The target is 3-dehydroquinate dehydratase from Clostridia.

Target sequence: MKNVIIKQTILGQGMPKICAPLVETDYESLIHRAASFTGQPVDIAEWRADWFDSILEPDTLDQVLPGLESALKDIPLLFTFRTQREGGHLSASLPAYRSLAERAICSGHVHLVDLELFSGDDMIRETVDLAHRHQVSVILSNHDFAATPKEEEILRRLHHMEDLGADIAKIAVMPQSAGDVLTLLSATHKASQSLSCPLITMSMKGTGLISRLSGEVFGSCLTFGSVKEASAPGQIEVGKLKEFLTAIHENL

Starting minibinder, 67 residues: MEKRYFAHRLEPQGKNAYFIFDEDGNPVAFYADALDDDAEAERQLAKYGASVTPEGRAKFLRYFVGV

Predicted complex (target, then binder):
Amino acid sequence: MKNVIIKQTILGQGMPKICAPLVETDYESLIHRAASFTGQPVDIAEWRADWFDSILEPDTLDQVLPGLESALKDIPLLFTFRTQREGGHLSASLPAYRSLAERAICSGHVHLVDLELFSGDDMIRETVDLAHRHQVSVILSNHDFAATPKEEEILRRLHHMEDLGADIAKIAVMPQSAGDVLTLLSATHKASQSLSCPLITMSMKGTGLISRLSGEVFGSCLTFGSVKEASAPGQIEVGKLKEFLTAIHENL
Amino acid sequence: MEKRYFAHRLEPQGKNAYFIFDEDGNPVAFYADALDDDAEAERQLAKYGASVTPEGRAKFLRYFVGV
């Protein structure tokens, strides 16, 4: 497996790294929130740009990205526009989605970009090539809110992400049973032995919580937590998340 | 005081998926075409006295931020 190294963060070995999402709707609150990540156990900050009210206006990325990167200091910045079909806040046409990704890549202020697997193979290949020319790593992602697919389908999607040039392959699936969580974990382990790129995998909801803690054992390199300020259902605070990951790591 | 519930509908991969949340934003039920038909989902929405609303959407978006 080939590690992905961004600043001081190594993805693909050791303890899973912690990503914290930024979902603020305006510049002032976004920058203030991003600055609060300093000194917290956050290895990557994800800007969920689909939450930002003016994101589709022509000048927004150029106005936001420099200040956002500066506020994060040494924390790598992941740019993500999550489409509405995959659980995102704002709708965008495919050309607008592509344009946002390309502009973020070319900005010089982002270190990773998320591209959804189901956004089209040709667009993905072209955007991955662009990202690599700009020293930006690509996470290819899929979020299945309908179900947990069979193990073979999960593996097929992850291999498809690798075939398209992903630096990191990501899938999140919806469990209806503990058996569904086992399916996701089994697919993770098998993919970690067959893919050459790092994986990010999770089973959603409380039923799937164990999958967000156990990545060092099963081969998931990144997990998500919230920085302490708002108690939000469905998220573990990053300090507590770090405690869980450390306890597992120390006893392996 | 009667508990209130809030629903959101998502169409992942062309299938309907319904999420029902309590007032605190915790999911209490989930239904999808792959597991149930639309009639079952609507019966369960009615059982909770829930409909698809902006409040349900807000709870869905907040709960699933970290995916």

Nothing here was measured: all structures and binding effects are computational predictions.

Round 1 tries V65D, and the variant's predicted binding falls far short of the starting design's. Val65, in the binder's C-terminal loop, rests against the target's Pro21, Val23 and Trp51, while its backbone hydrogen-bonds to Arg48. With aspartate there, no reliable binding mode emerges. A short, negatively charged side chain is probably costly to strip of water against these nonpolar groups. The starting design remains the incumbent.

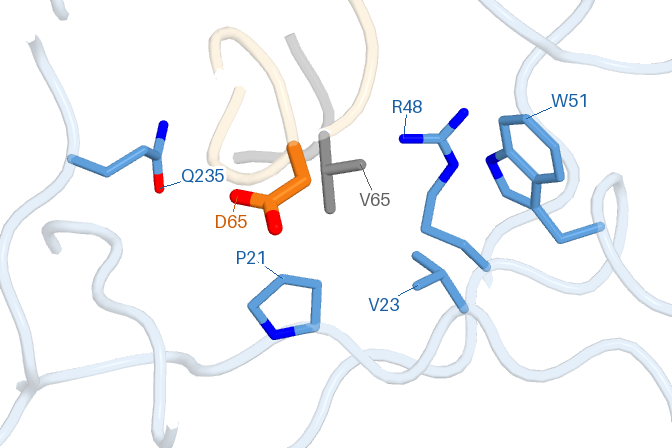
V65D beside target Pro21, Val23, Arg48 and Trp51, with the old side chain in gray, the new one in orange and target residues in blue. The close-ups each come from a single predicted structure, whose polar contacts are dashed; a bond that most other predictions lack is treated as absent in the text.

Round 2 combines R62S, Y63F and V67I, and we'd expect binding to be much weaker than the incumbent's. In the binder's second helix, Ser62 gives up arginine's contact with target Trp51 for Ser231, Ala232 and Gln235. Binder Phe63, lacking tyrosine's hydroxyl, keeps target Lys205 but leaves Pro233 and Gly234 for Met174 and Met204. The terminal Ile67 retains valine's partners. The binder shifts as a whole, and its Leu10, Pro12 and Phe19 each lose some packing. That displacement may explain the decline, but it cannot be pinned on one change.

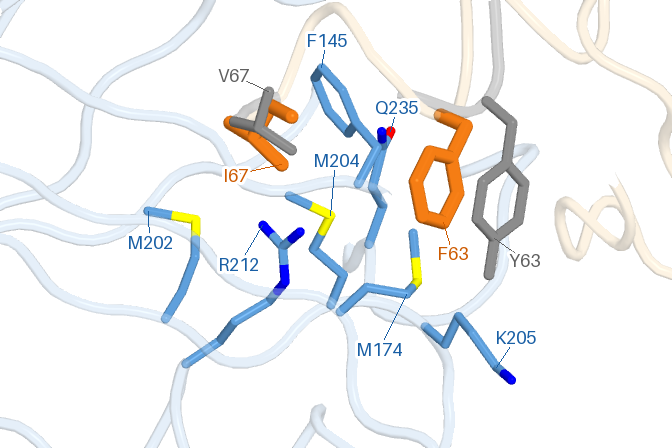
V67I and Y63F, with target residues including Met174, Met202, Met204 and Lys205.

Round 3 brings L10D, F30Y and Y63I, and modelled recognition of the target is far poorer than in the incumbent. On the binder's strands, Leu10 normally meets target Phe145, and Phe30 meets Ala146, Met174 and Gln176. The binder's helical Tyr63 lies against target Lys205, Pro233 and Gly234. The variant cannot be placed with confidence. A charge beside Phe145 or the missing ring at binder position 63 could be responsible, though the effects are not separated.

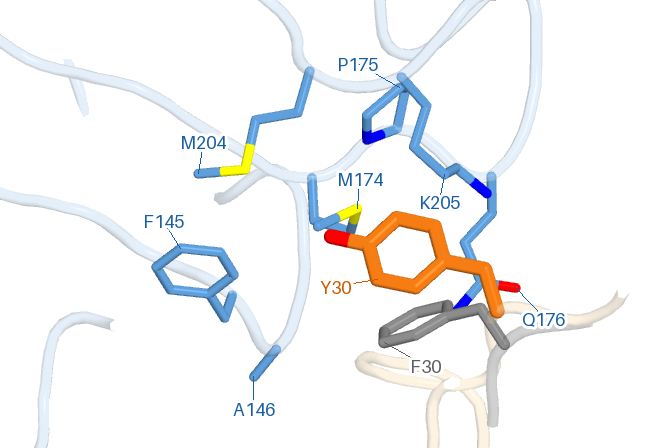
F30Y overlaid on the incumbent's pose, near target Ala146, Met174 and Gln176.

In round 4, the L35Q, R62M and F64E variant is predicted to underperform the incumbent in binding by a wide margin. The binder's loop residue Leu35 has no steady partner. In its second helix, Arg62 leans on target Trp51, and Phe64 sits among Phe145, Met174, Met204 and Lys205. No dependable complex is obtained. Putting a carboxylate into that largely hydrophobic cluster is a plausible cause, although the other changes may contribute.

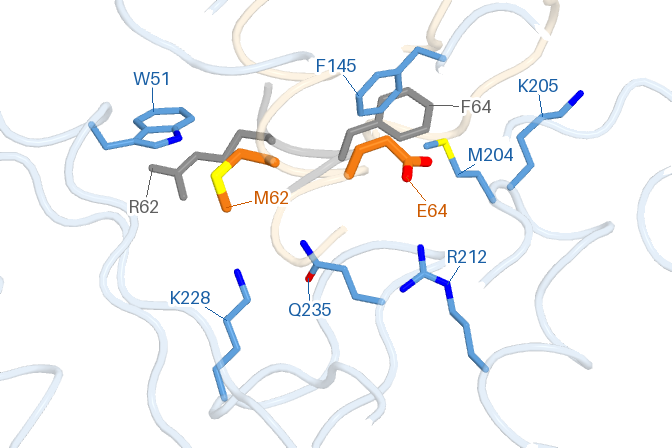
F64E and R62M, with target residues including Trp51, Phe145, Met204 and Lys205.

Round 5 tests G66M, for which we'd expect binding on par with the incumbent's. Gly66, in the binder's terminal loop, offers a backbone hydrogen bond to target Arg212. Methionine keeps it and reaches the target's Pro21, Phe224, Gly225, Ser226 and Gln235, while binder Val67 loses target Met202. There appears to be room for a side chain, but filling it brings no clear benefit, and glycine stays.

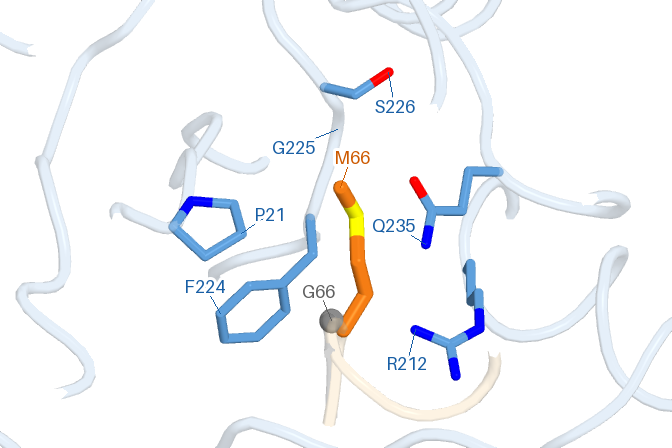
G66M among target Pro21, Arg212, Phe224, Gly225, Ser226 and Gln235.

Round 6 makes F60L, and computed recognition is much poorer than in the incumbent. From the binder's second helix, Phe60 lies against target Gly87 and Phe145. The leucine variant has no trustworthy placement. Since leucine is also hydrophobic, the result suggests that this site needs the reach or flat face of the ring.

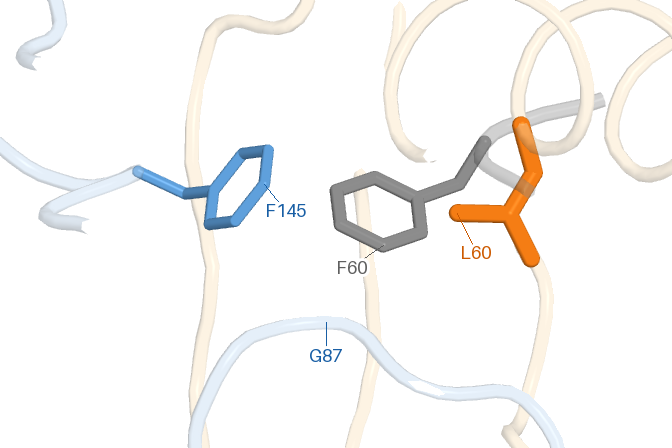
F60L beside target Gly87 and Phe145.

In round 7, the F64M variant's predicted binding greatly underperforms the incumbent's. Methionine at this helix position still meets target Phe145 and Met204 and adds Gly87, but loses Met174 and Lys205. Next door, the backbone of binder Val65 loses its hydrogen bond to target Arg48. A flexible chain probably fills the cluster less well than a rigid ring and gives the following loop less support.

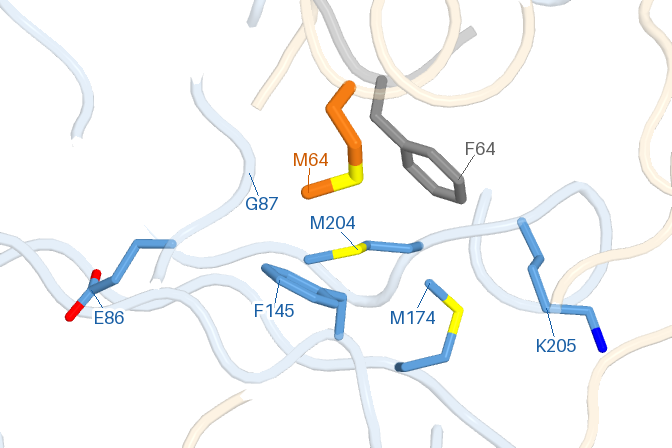
F64M, with target residues including Gly87, Phe145, Met174 and Met204.

Round 8 introduces A32L, and binding is expected to be far weaker than the incumbent's. Ala32, on the binder's third strand, touches target Ala146, and with leucine the binder finds no convincing position. Two alanines allow a close approach, so the larger side chain may simply not fit.

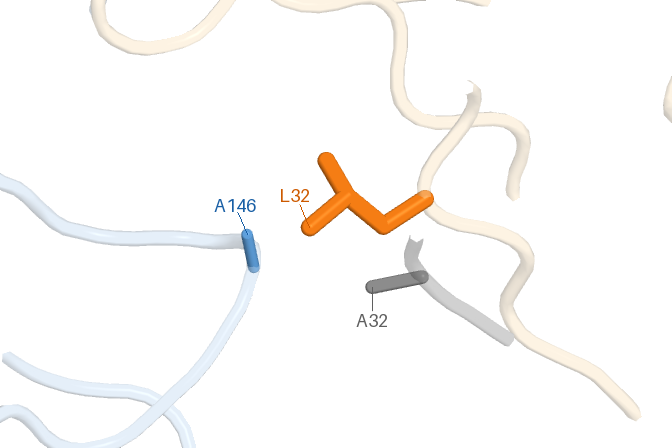
A32L next to target Ala146.

Round 9 combines P12S, P27L and F30N, and predicted recognition is greatly improved over the incumbent. On the binder's first strand, Pro12 contacts target Phe145 and Ala146. Serine stays against Phe145 and adds a hydrogen bond to its backbone. In a binder loop, Leu27 reaches target Lys205, where proline has no lasting contact. On the third strand, Asn30 gives up phenylalanine's packing against target Ala146 and Gln176 but keeps Met174, hydrogen-bonds to Lys205 and uses its backbone to bond to Gln176.

Nearby, binder Leu10 gains target Arg85, and binder Gln13 bonds to the backbone of target His143. Polar groups seem well suited to this stretch of accessible backbone and polar side chains, though no change can be credited individually. All three are carried forward in the new incumbent.

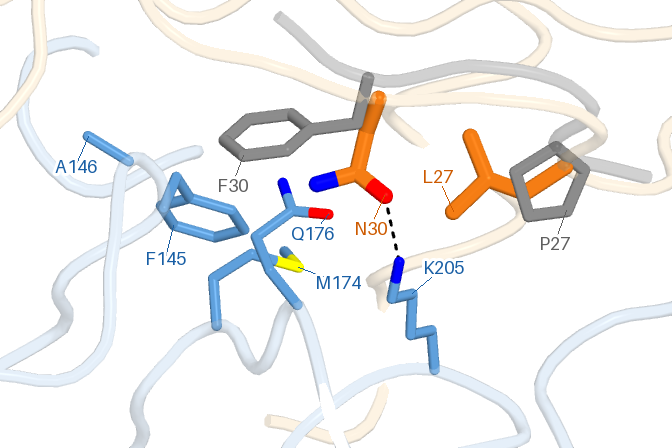
F30N and P27L, with target Phe145, Ala146, Met174, Gln176 and Lys205.

In round 10, the S12H, V65I and G66I variant's modelled binding underperforms the incumbent's. Binder His12 keeps serine's bond to the target backbone at Phe145 and adds others at Arg85 and His143. In the terminal loop, Ile65 exchanges target Gln235 for Trp51, and Ile66 adds packing against target Pro21, Arg212, Phe224 and Gln235. However, binder Gln13 no longer rests on target Asp144, and binder Lys15 and Ala17 leave target Ala146. The added bulk may unseat this part of the sheet, but the responsible change is unknown. None is kept.

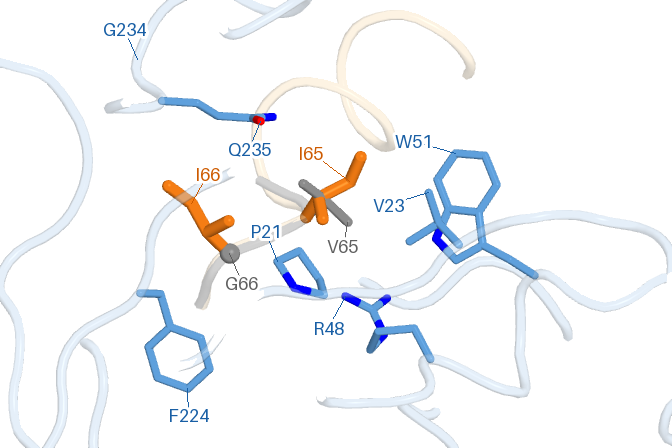
V65I and G66I, with target residues including Pro21, Val23, Trp51 and Phe224.

Round 11 tries V65R, and we'd expect binding comparable to the incumbent's. Arginine preserves this loop position's contacts with target Val23 and Gln235 and its backbone bond to Arg48, losing Pro21 but forming a salt bridge with Glu229. Unlike aspartate, it has a long hydrocarbon stem that can plausibly stand in for valine while carrying its charge to a partner. The incumbent keeps valine.

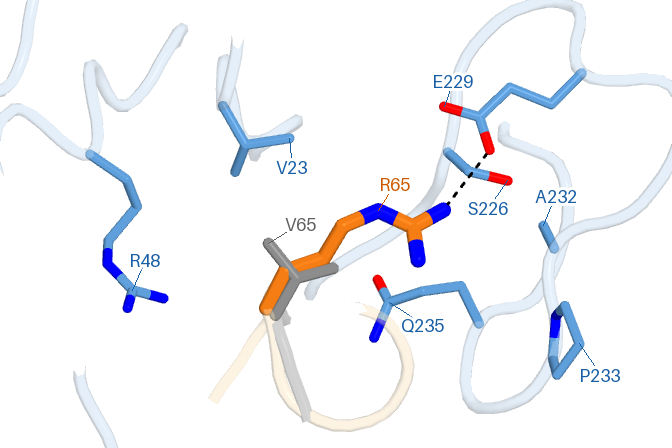
V65R, with target residues including Val23, Arg48, Glu229 and Gln235.

Round 12 brings K15V, F19Y and V67L, and recognition is computed to be far poorer than in the incumbent. On the binder's second strand, Lys15 touches target Ala146 and Phe19 touches Phe145. Binder Val67 sits against target His143 and Met202, its backbone bonded to Lys170. The variant yields no reliable complex. A buried hydroxyl at position 19 or a poor fit at 67 is conceivable, but neither is tested alone.

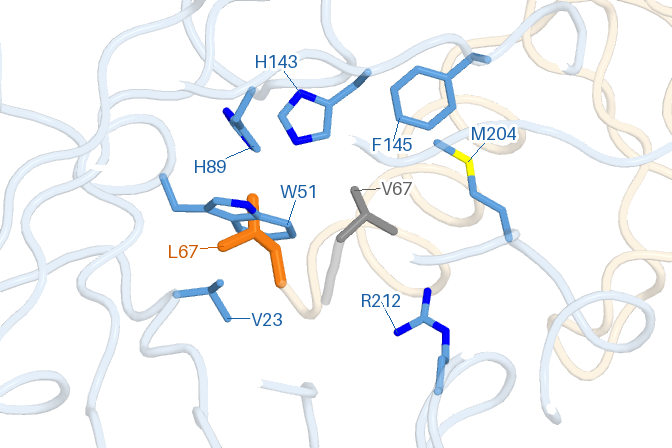
V67L overlaid on the incumbent's pose, with target residues including His143, Phe145 and Met204.

In round 13, the L61I variant's predicted binding trails far behind the incumbent's. Leu61, in the binder's second helix, spans target Trp51 and His89, whereas isoleucine reaches only Trp51. Farther away, binder Ser12 and Gln13 lose their hydrogen bonds to the target backbone. The two side chains are isomers, so shape is the likely issue: branching closer to the helix backbone may alter how the binder seats.

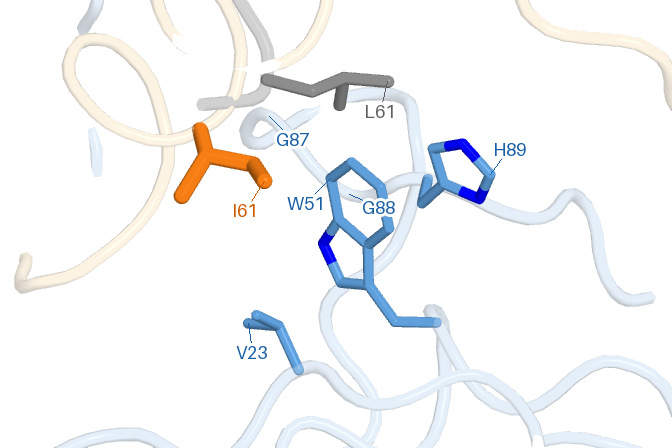
L61I, with target Val23, Trp51, Gly87, Gly88 and His89.

Round 14 makes D33V, for which we'd expect stronger binding than the incumbent's. Neither residue at this position on the binder's third strand makes steady contact with the target, so direct contacts do not explain the gain. Valine generally favors strands more than aspartate does and may steady the sheet. Elsewhere, binder Gln13 gains a hydrogen bond to target Asn142. The change is carried forward.

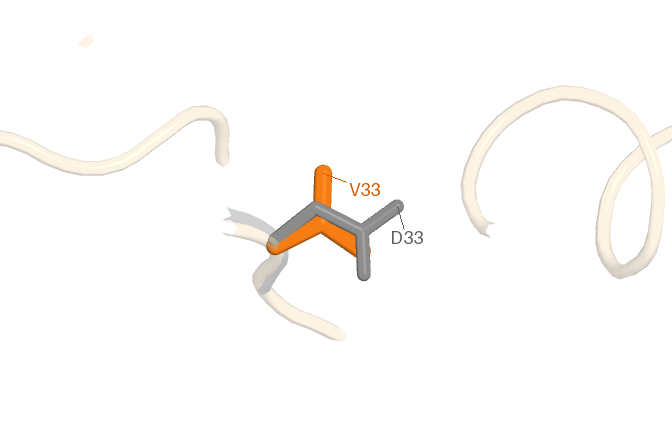
D33V, with no target residue near enough to be drawn.

Round 15 combines K15R, N30D and G66T, and modelled recognition is about equal to the incumbent's. On the binder's strands, Arg15 only grazes target Ala146, where lysine rests, while Asp30 retains hydrogen bonding to target Gln176 and forms a salt bridge with Lys205. In the terminal loop, Thr66 adds contacts with target Pro21, Phe224, Gly225 and Gln235, but binder Val65 loses its bond to target Arg48 and binder Val67 leaves target His143. Gains and losses may cancel, and the incumbent stands.

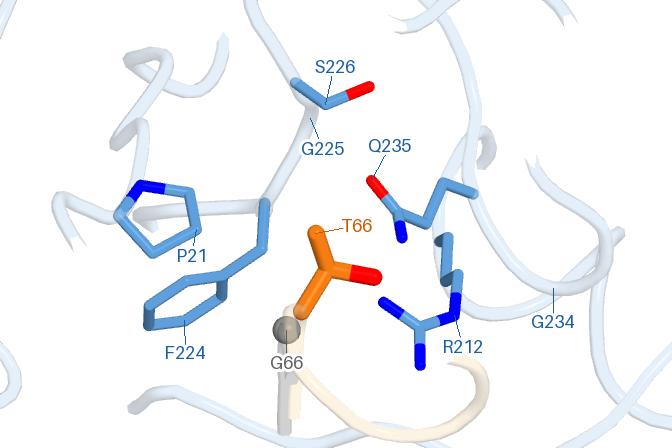
G66T, with target residues including Pro21, Arg212, Phe224 and Gln235.

In round 16, the G25Y variant's predicted binding parallels the incumbent's. Gly25, in a binder loop, just brushes target Pro233, and tyrosine makes fuller contact, while binder Val65 loses target Gln235. Aromatic rings often pair well with proline, but this contact may be too peripheral to matter. The change is not kept.

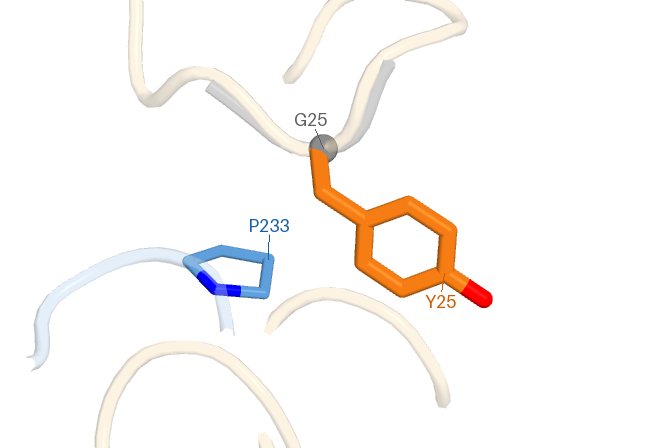
G25Y beside target Pro233.

Round 17 tests D24L, and expected binding is level with the incumbent's. At this binder loop position, aspartate and leucine alike make only glancing contact with target Pro233, which probably explains why removing the charge matters little. Aspartate stays.

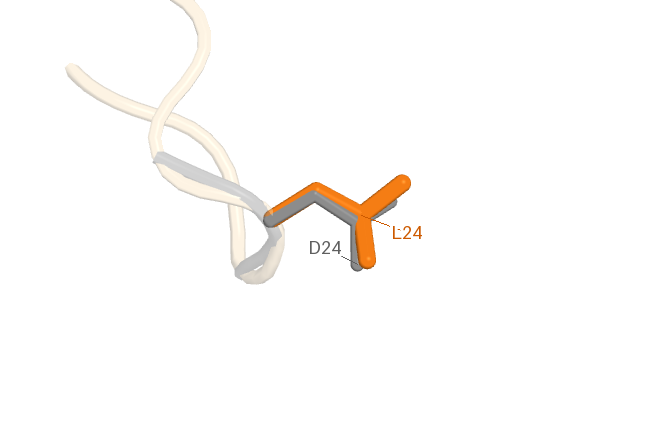
D24L, with no target residue close enough to show.

The best design overall is the round 14 variant, which carries P12S, P27L, F30N and D33V. Its interface is modelled with confidence, and its predicted binding is far better than the starting design's.

Final sequence: MEKRYFAHRLESQGKNAYFIFDEDGNLVANYAVALDDDAEAERQLAKYGASVTPEGRAKFLRYFVGV

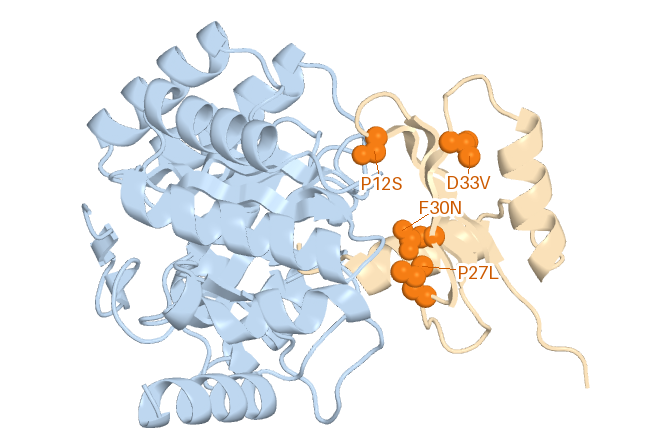
The final complex, with the target in pale blue, the binder in pale orange and side chains that differ from the start as orange spheres.

Against this target, the predictions favor a closely fitted hydrophobic face on the binder's second helix: Phe60 against target Gly87 and Phe145, Leu61 across Trp51 and His89, and Phe64 among Phe145, Met174 and Met204. A conservative substitution at any of these carries a large predicted cost, as does enlarging binder Ala32 to leucine opposite target Ala146. Binder Leu10, Phe19, Arg62, Tyr63 and Val67 are sensible to retain, though that evidence comes only from combined changes.

Around this core, the predictions favor binder Ser12, Leu27 and Asn30 as a set, supplying hydrogen bonds to the target's Phe145 backbone, Gln176 and Lys205, plus nonpolar contact with Lys205. They also prefer valine to aspartate at binder position 33, away from direct contact.

The favored terminal loop holds target Arg48, Arg212 and Lys170 through its backbone. Binder position 65 accepts valine or arginine, but aspartate should be avoided there. Glycine suffices at 66, and the extra nonpolar surface tried there or at binder positions 24 and 25 brings no predicted advantage.